Our target is an anti-sigma factor antagonist from Nonomuraea, possibly just one domain of it.

Here is its sequence: MIVRPDGEGTVLLAGELDTLGARVLREHLESWFLRPSGRRLVLDASAVTFMDVAGLRVLVWAHERLGESGGELVLRRPAHPVLRLLDVCGPHGLVIDLD

And here is our starting minibinder, 79 residues long: MSPAERRLRELEADKRFLERLLRQVERKIREFRANGGKPRDDGGSPVEPEEYYQAIKRQIERHLAELDRLIAEARRRVQ

Predicted complex (target, then binder):
């Protein structure tokens, strides 16, 4: 799982959002939340090749964490494996941007 | 709120989320079984097989078991 900053408030996700990948993502976002940053976080999921419920849990956690501070999480251009899981499990309030 | 209390609240929120998700997935499995294991006729696209929903259910159950252990440990640290 690769988590790479891509400019102001955008993070590129690549690889597998499984148990290990979800841990990597959670650790990165914990660090991001400690720093002064905008109230909008964009997660670009176009290069994610697999996602399971551990990945979904981390996305929902981040969504709720940002909501507590008046911020917003946007999941941008989720790849097919991400959309597949969301279709089965529901979006849980996640904001999706297909553009 | 202390860091230990924040940790416990987050674990409990994770557990509540997975419990809701488990109920949702179990409902989908029951719908498959009530429909004779056949996909709905309406979509035109392939629907996910029951095996996929069962794999998701097993993932959720493994995570819930681990969360129960972590919550018990976190509660002791808050006391």
């Amino acid at each position: 799982m690769i988590v790479r900053p891509d400019g102001e408030g955008t993070v590129l996700l690549a690889g597998e959002l499984d148990t290990l990948g979800a841990r990597v993502l959670r650790e990165h976002l914990e660090s991001w939340f400690l720093r002064p940053s905008g109230r909008r976080l964009v997660l670009d999921a176009s290069a994610v090749t697999f996602m399971d419920v551990a990945g979904l849990r981390v996305l929902v956690w981040a969504h709720e964490r940002l909501g507590e501070s008046g911020g917003e999480l946007v999941l941008r251009r989720p790849a097919h494996p991400v959309l597949r899981l969301l279709d089965v499990c529901g979006p849980h309030g996640l904001v999706i941007d297909l553009d | 709120m202390s860091p230990a209390e924040r940790r416990l609240r987050e674990l409990e929120a994770d557990k509540r989320f997975l419990e809701r998700l488990l109920r949702q997935v179990e409902r989908k499995i029951r719908e498959f079984r009530a429909n004779g294991g056949k996909p709905r006729d309406d979509g035109g696209s392939p629907v996910e097989p029951e095996e996929y929903y069962q794999a998701i259910k097993r993932q959720i159950e493994r995570h819930l078991a681990e969360l129960d252990r972590l919550i018990a440990e976190a509660r002791r640290r808050v006391q």

The site on the target is mostly helical. It offers hydrophobic side chains, including V53, L56, V60, L85 and V88, among charged ones such as R26, D52, R57, E64, R84 and D87. Our binder faces it with two helices and the loop between them. Every structure and outcome here is a computational prediction, and none comes from an assay. We build each design on the best so far, which we call the reference.

## Design 1

When we introduce D14->N + Y53->F + Q59->E, predicted binding is greatly weakened, and no reliable pose emerges. In the reference, binder D14 forms a salt bridge with target R26, binder Y53 rests on target V88, and binder Q59 lies against target D52 while hydrogen bonding to the backbone of target V53. Removing one charge pair and putting an acid beside another acid could both hurt, but we cannot separate the edits.

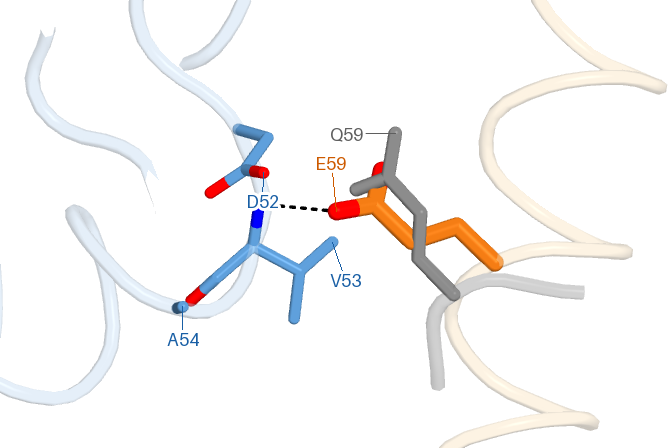
Q59->E near target D52, V53 and A54, with the old side chain gray, the new one orange and target residues blue. The close-ups each come from a single predicted structure, whose polar contacts are dashed; the description keeps to bonds found in a majority of the models.

## Design 2

Q24->L + K28->I + I60->W seems to diminish predicted affinity sharply, leaving the binder's placement uncertain. Binder Q24 and K28, on the first helix, only graze the target in the reference, while I60, on the second, sits against target V53. Tryptophan may be too bulky there.

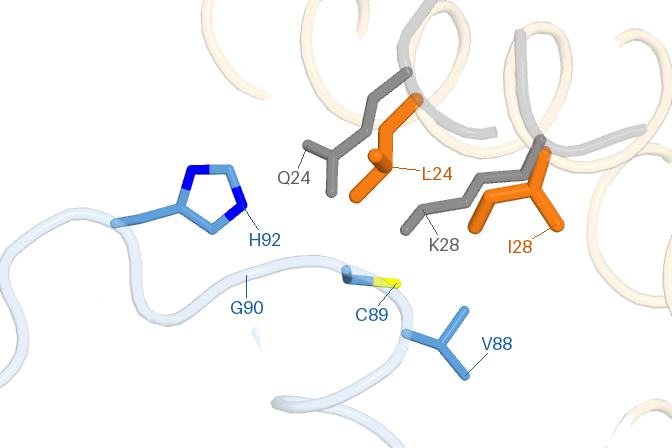
Q24->L + K28->I, laid onto the reference pose, near target V88, C89 and H92.

## Design 3

The F17->E variant is predicted to lose affinity. Binder F17, on the first helix, nestles among target L56, R57, V60 and H92. Glutamate gives up that packing and brings a negative charge near target E64, and binder D14 loses its bridge to target R26. New contacts around target V88 apparently cannot make up for the missing ring.

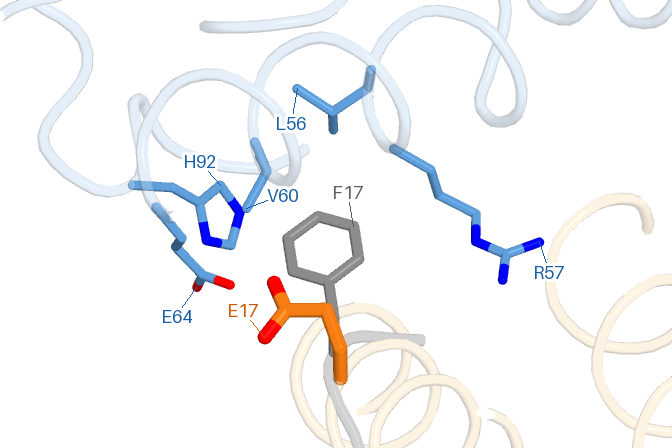
F17->E among target L56, R57, V60, E64 and H92.

## Design 4

With L21->I + I60->F + H63->Y, modelled binding is far weaker, and we get no trustworthy pose. In the reference, binder L21 and I60 both touch target V53, and binder H63 brushes it. Two larger rings could crowd that spot, though the edit at 21 may contribute too.

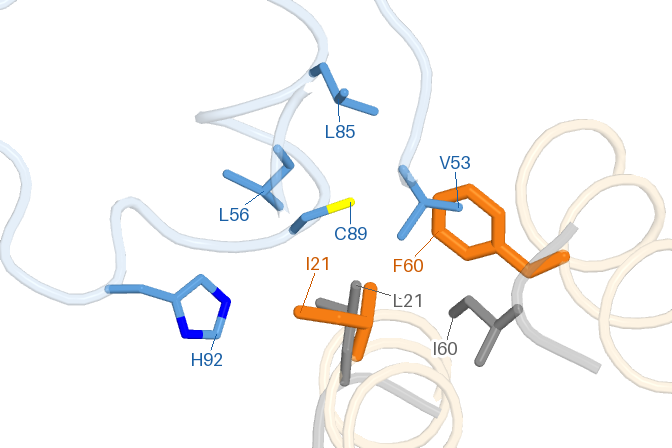
L21->I + I60->F near target V53, L56, L85, C89 and H92.

## Design 5

L21->I alone appears to diminish computed affinity. The binder's leucine spans target V53 and C89. Isoleucine keeps C89 and picks up target H92, but lets go of V53. Both side chains are hydrophobic and the same size, so the likely issue is shape: isoleucine branches closer to the backbone.

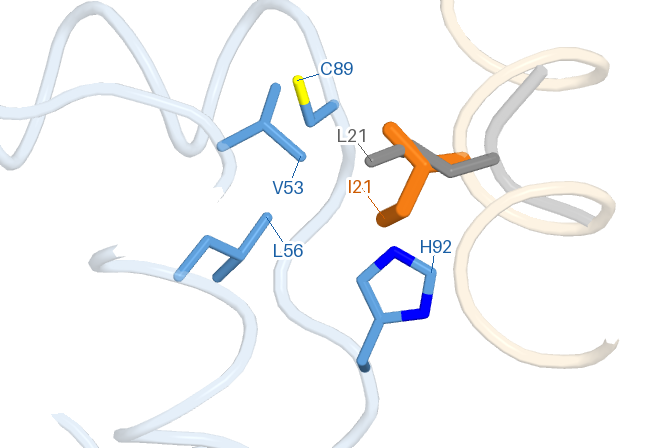
L21->I beside target V53, L56, C89 and H92.

## Design 6

We expect the E10->H + F17->Y + I60->P variant to lose a great deal of affinity. The binder adopts a different pose, with Y17 now against target L86, P91 and I96, away from the phenylalanine's old partners. Binder H10 makes no lasting contact, and P60 merely skims target D87. Proline tends to disrupt helices, which makes it a suspect, although it is not tested alone.

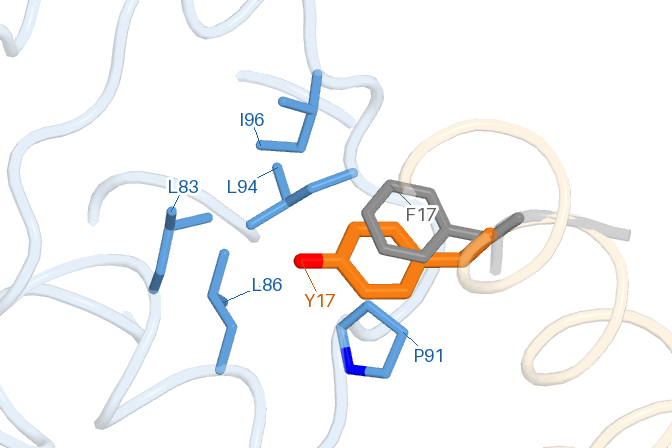
F17->Y near target L86, P91 and I96, with the old binder laid onto the new pose.

## Design 7

When we introduce L18->F, predicted binding is greatly improved. Leucine at this first-helix position touches target R57, while phenylalanine reaches both R57 and V53, plausibly because its broad ring covers more surface. Elsewhere, binder H63 settles against target T19, and binder Q59 loses its packing against target V53. We carry L18->F forward in a new reference.

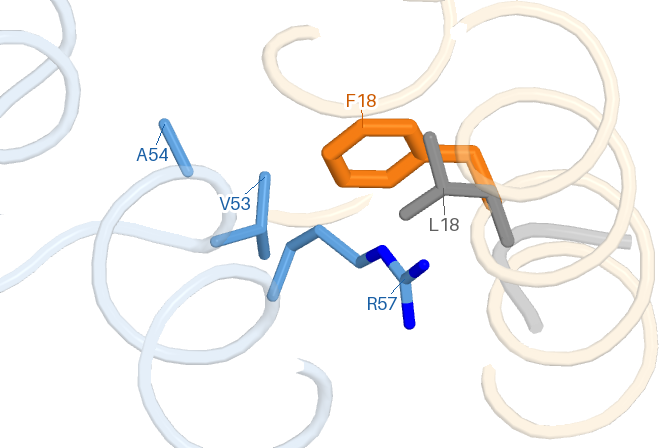
L18->F beside target V53, A54 and R57.

## Design 8

A13->F seems to diminish modelled affinity. Binder A13 hardly reaches target R57, whereas the ring lies against both R57 and target E64. Other contacts appear too, but binder D14 loses its bridge to target R26, and binder H63 leaves target T19. The added bulk may shift the binder at the expense of better interactions.

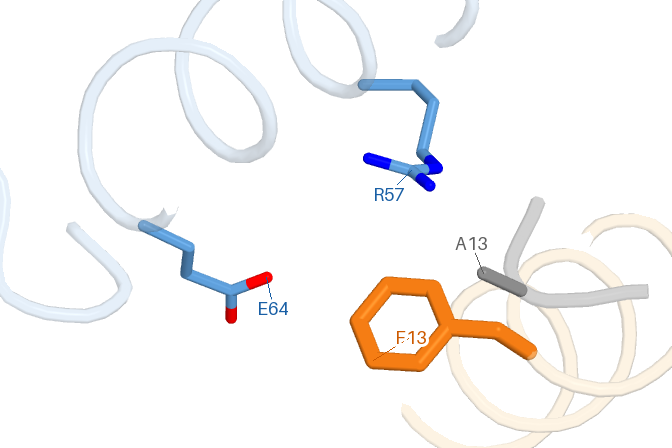
A13->F beside target R57 and E64.

## Design 9

The D14->Y + Y52->N + I56->V variant is predicted to lose affinity. In this reference, binder D14 bridges to both target R26 and R57, and tyrosine only leans on R57. On the binder's second helix, N52 largely surrenders the packing that Y52 makes with target R84 and V88, and position 56 moves from target L85 to V88. Lost charge pairing and thinner packing are both plausible causes.

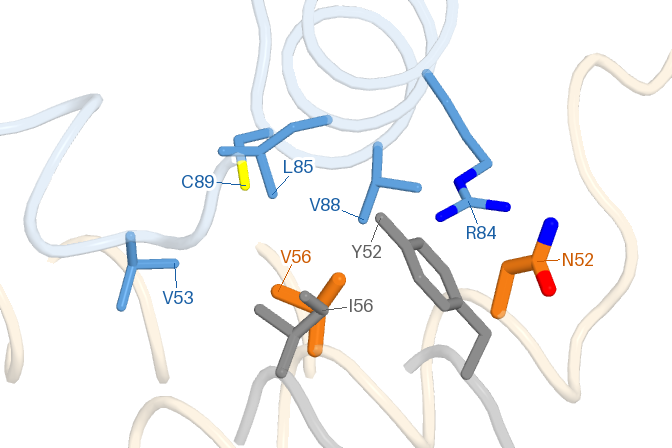
Y52->N + I56->V near target R84, L85 and V88.

## Design 10

With E10->G + A13->Q + F18->Y, computed binding is essentially unchanged. Binder Y18 keeps the ring's contacts with target V53 and R57, and binder Q13 stays marginal. Glycine at binder position 10 removes an acid near target E30, with no net benefit in this combination. We keep our reference.

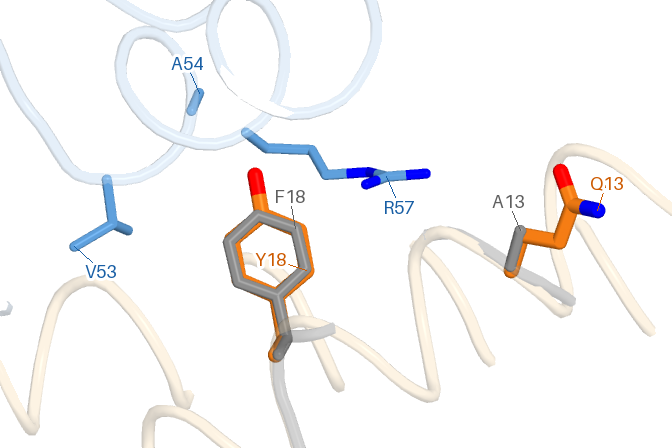
A13->Q + F18->Y near target V53, A54 and R57.

## Design 11

E10->S + Y53->M + I60->T appears to enhance predicted affinity. Binder S10 removes the like charge near target E30, binder M53 keeps the tyrosine's contact with target V88, and binder T60 loosens its hold on target V53. Two unedited binder residues gain polar contacts: R20 forms a salt bridge with target E64, and K28 hydrogen bonds to the backbone of target D87. These may explain the gain, but no single edit can take credit. All three join L18->F in the reference.

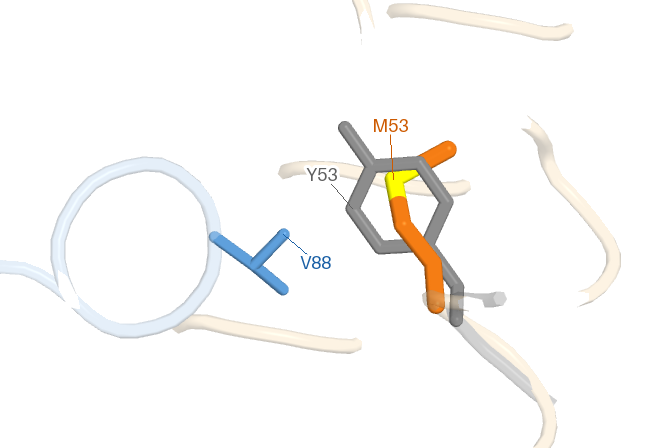
Y53->M beside target V88.

## Design 12

The F17->L + F18->W + R20->D variant is expected to lose much of its affinity, and it has no dependable pose. We shrink the binder side chain that meets target L56 and V60, enlarge the one over target V53, and reverse the charge facing target E64. Any of these could unseat the first helix.

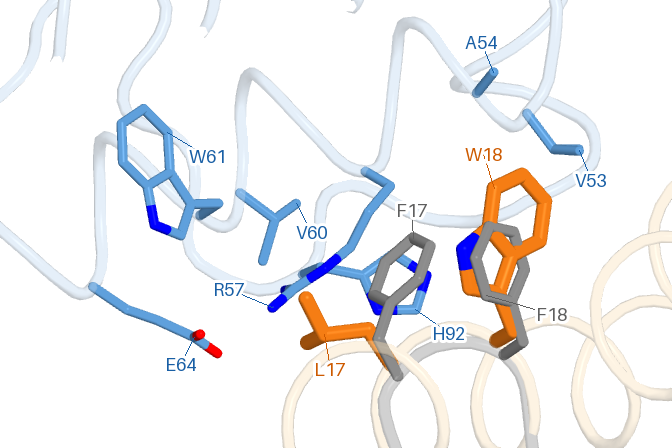
F17->L + F18->W, laid onto the reference pose, near target V53, R57, V60 and H92.

## Design 13

When we introduce A4->P, modelled binding stays about the same. Near the start of the binder's first helix, neither residue makes lasting contact with the target, and helices often tolerate proline in their first turn. Some packing appears elsewhere without evident benefit, so the reference stands.

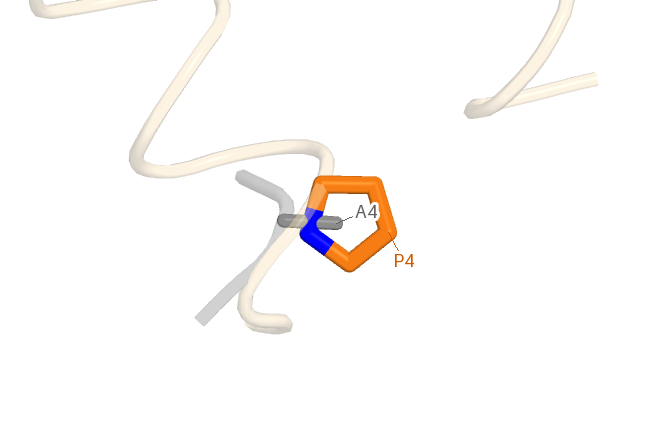
A4->P, with no target residue close enough to draw.

## Design 14

D14->M + K28->E + E48->L seems to diminish computed affinity severely, and the pose becomes uncertain. We remove the binder's acid at 14, which pairs with target R26 and R57, and its loop acid at 48, which pairs with target R84. We also put an acid where binder K28 meets target D87. Together, these probably spoil the charge match.

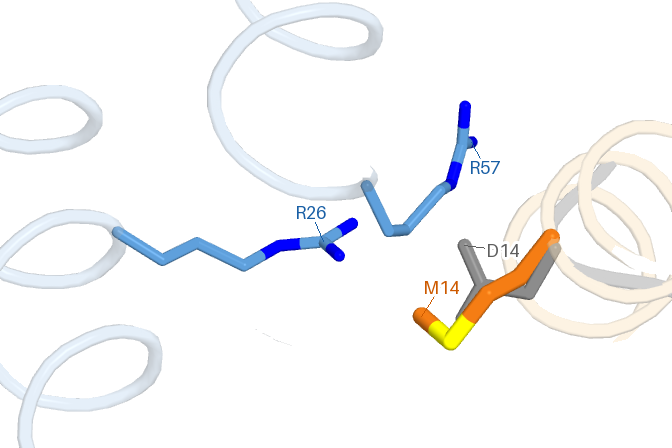
D14->M, laid onto the reference pose, near target R26 and R57.

## Design 15

The F18->L variant is predicted to keep the affinity of the reference. That is surprising, because it undoes an earlier large gain. Leucine again touches only target R57, but binder H63 now lies against target V53 and A54 and hydrogen bonds to R57. Perhaps it compensates, making the ring less important in this background. The reference retains F18.

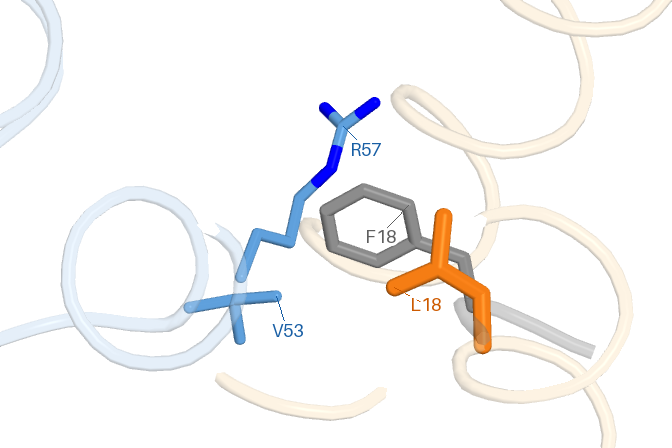
F18->L beside target V53 and R57.

## Design 16

With P49->R, predicted binding is essentially unchanged. The proline in the binder's loop has no stable partner on the target, while arginine forms a salt bridge with target D87. The contacts alone do not explain why that brings no gain, and we leave the edit behind.

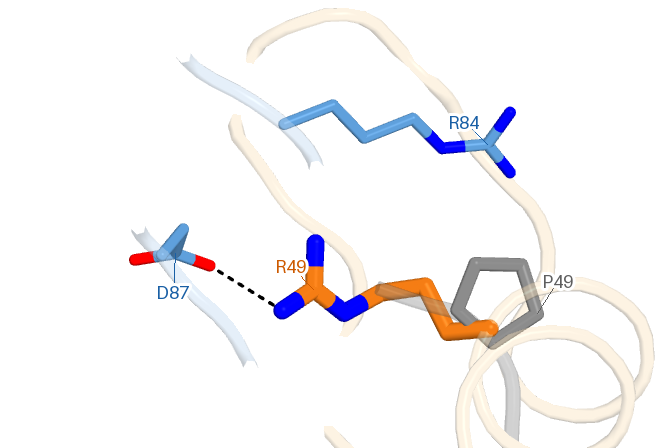
P49->R near target R84 and D87.

## What this target wants

Our best is design 11, carrying E10->S + L18->F + Y53->M + I60->T. It is predicted to bind far better than the start, with a confidently modelled interface.

Here is its sequence: MSPAERRLRSLEADKRFFERLLRQVERKIREFRANGGKPRDDGGSPVEPEEYMQAIKRQTERHLAELDRLIAEARRRVQ

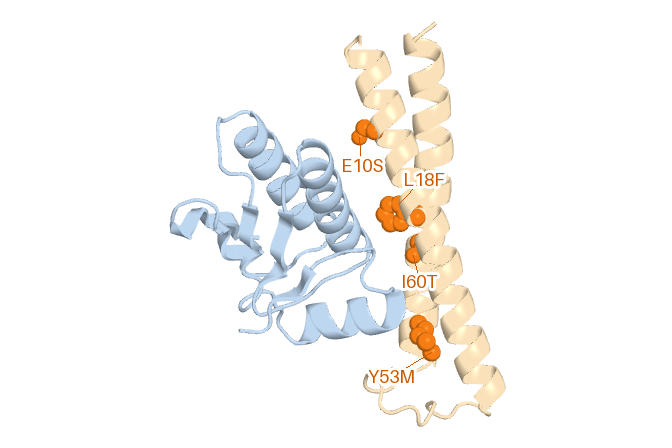
The whole final complex, with the target pale blue, the binder pale orange and side chains that differ from the start as orange spheres.

The predictions favor a hydrophobic center on the binder's first helix: phenylalanine at 17 against target L56, R57, V60 and H92, and leucine at 21 across target V53 and C89. Phenylalanine at binder position 18 helps greatly in the starting background, tyrosine seems tolerated, and leucine suffices later. On the binder's second helix, Y52, M53 and I56 supply nonpolar surface for target R84, L85 and V88.

Around that center, the predictions favor matched polar partners: binder D14 for target R26 and R57, binder R20 for target E64, binder E48 for target R84, and binder K28 for the backbone of target D87.

On the binder, they disfavor an acid at 17, isoleucine at 21 and a bulky ring at 13. Designs that strip the salt bridges, or put a large ring or proline at 60, also fare poorly, though we see those edits only in combination.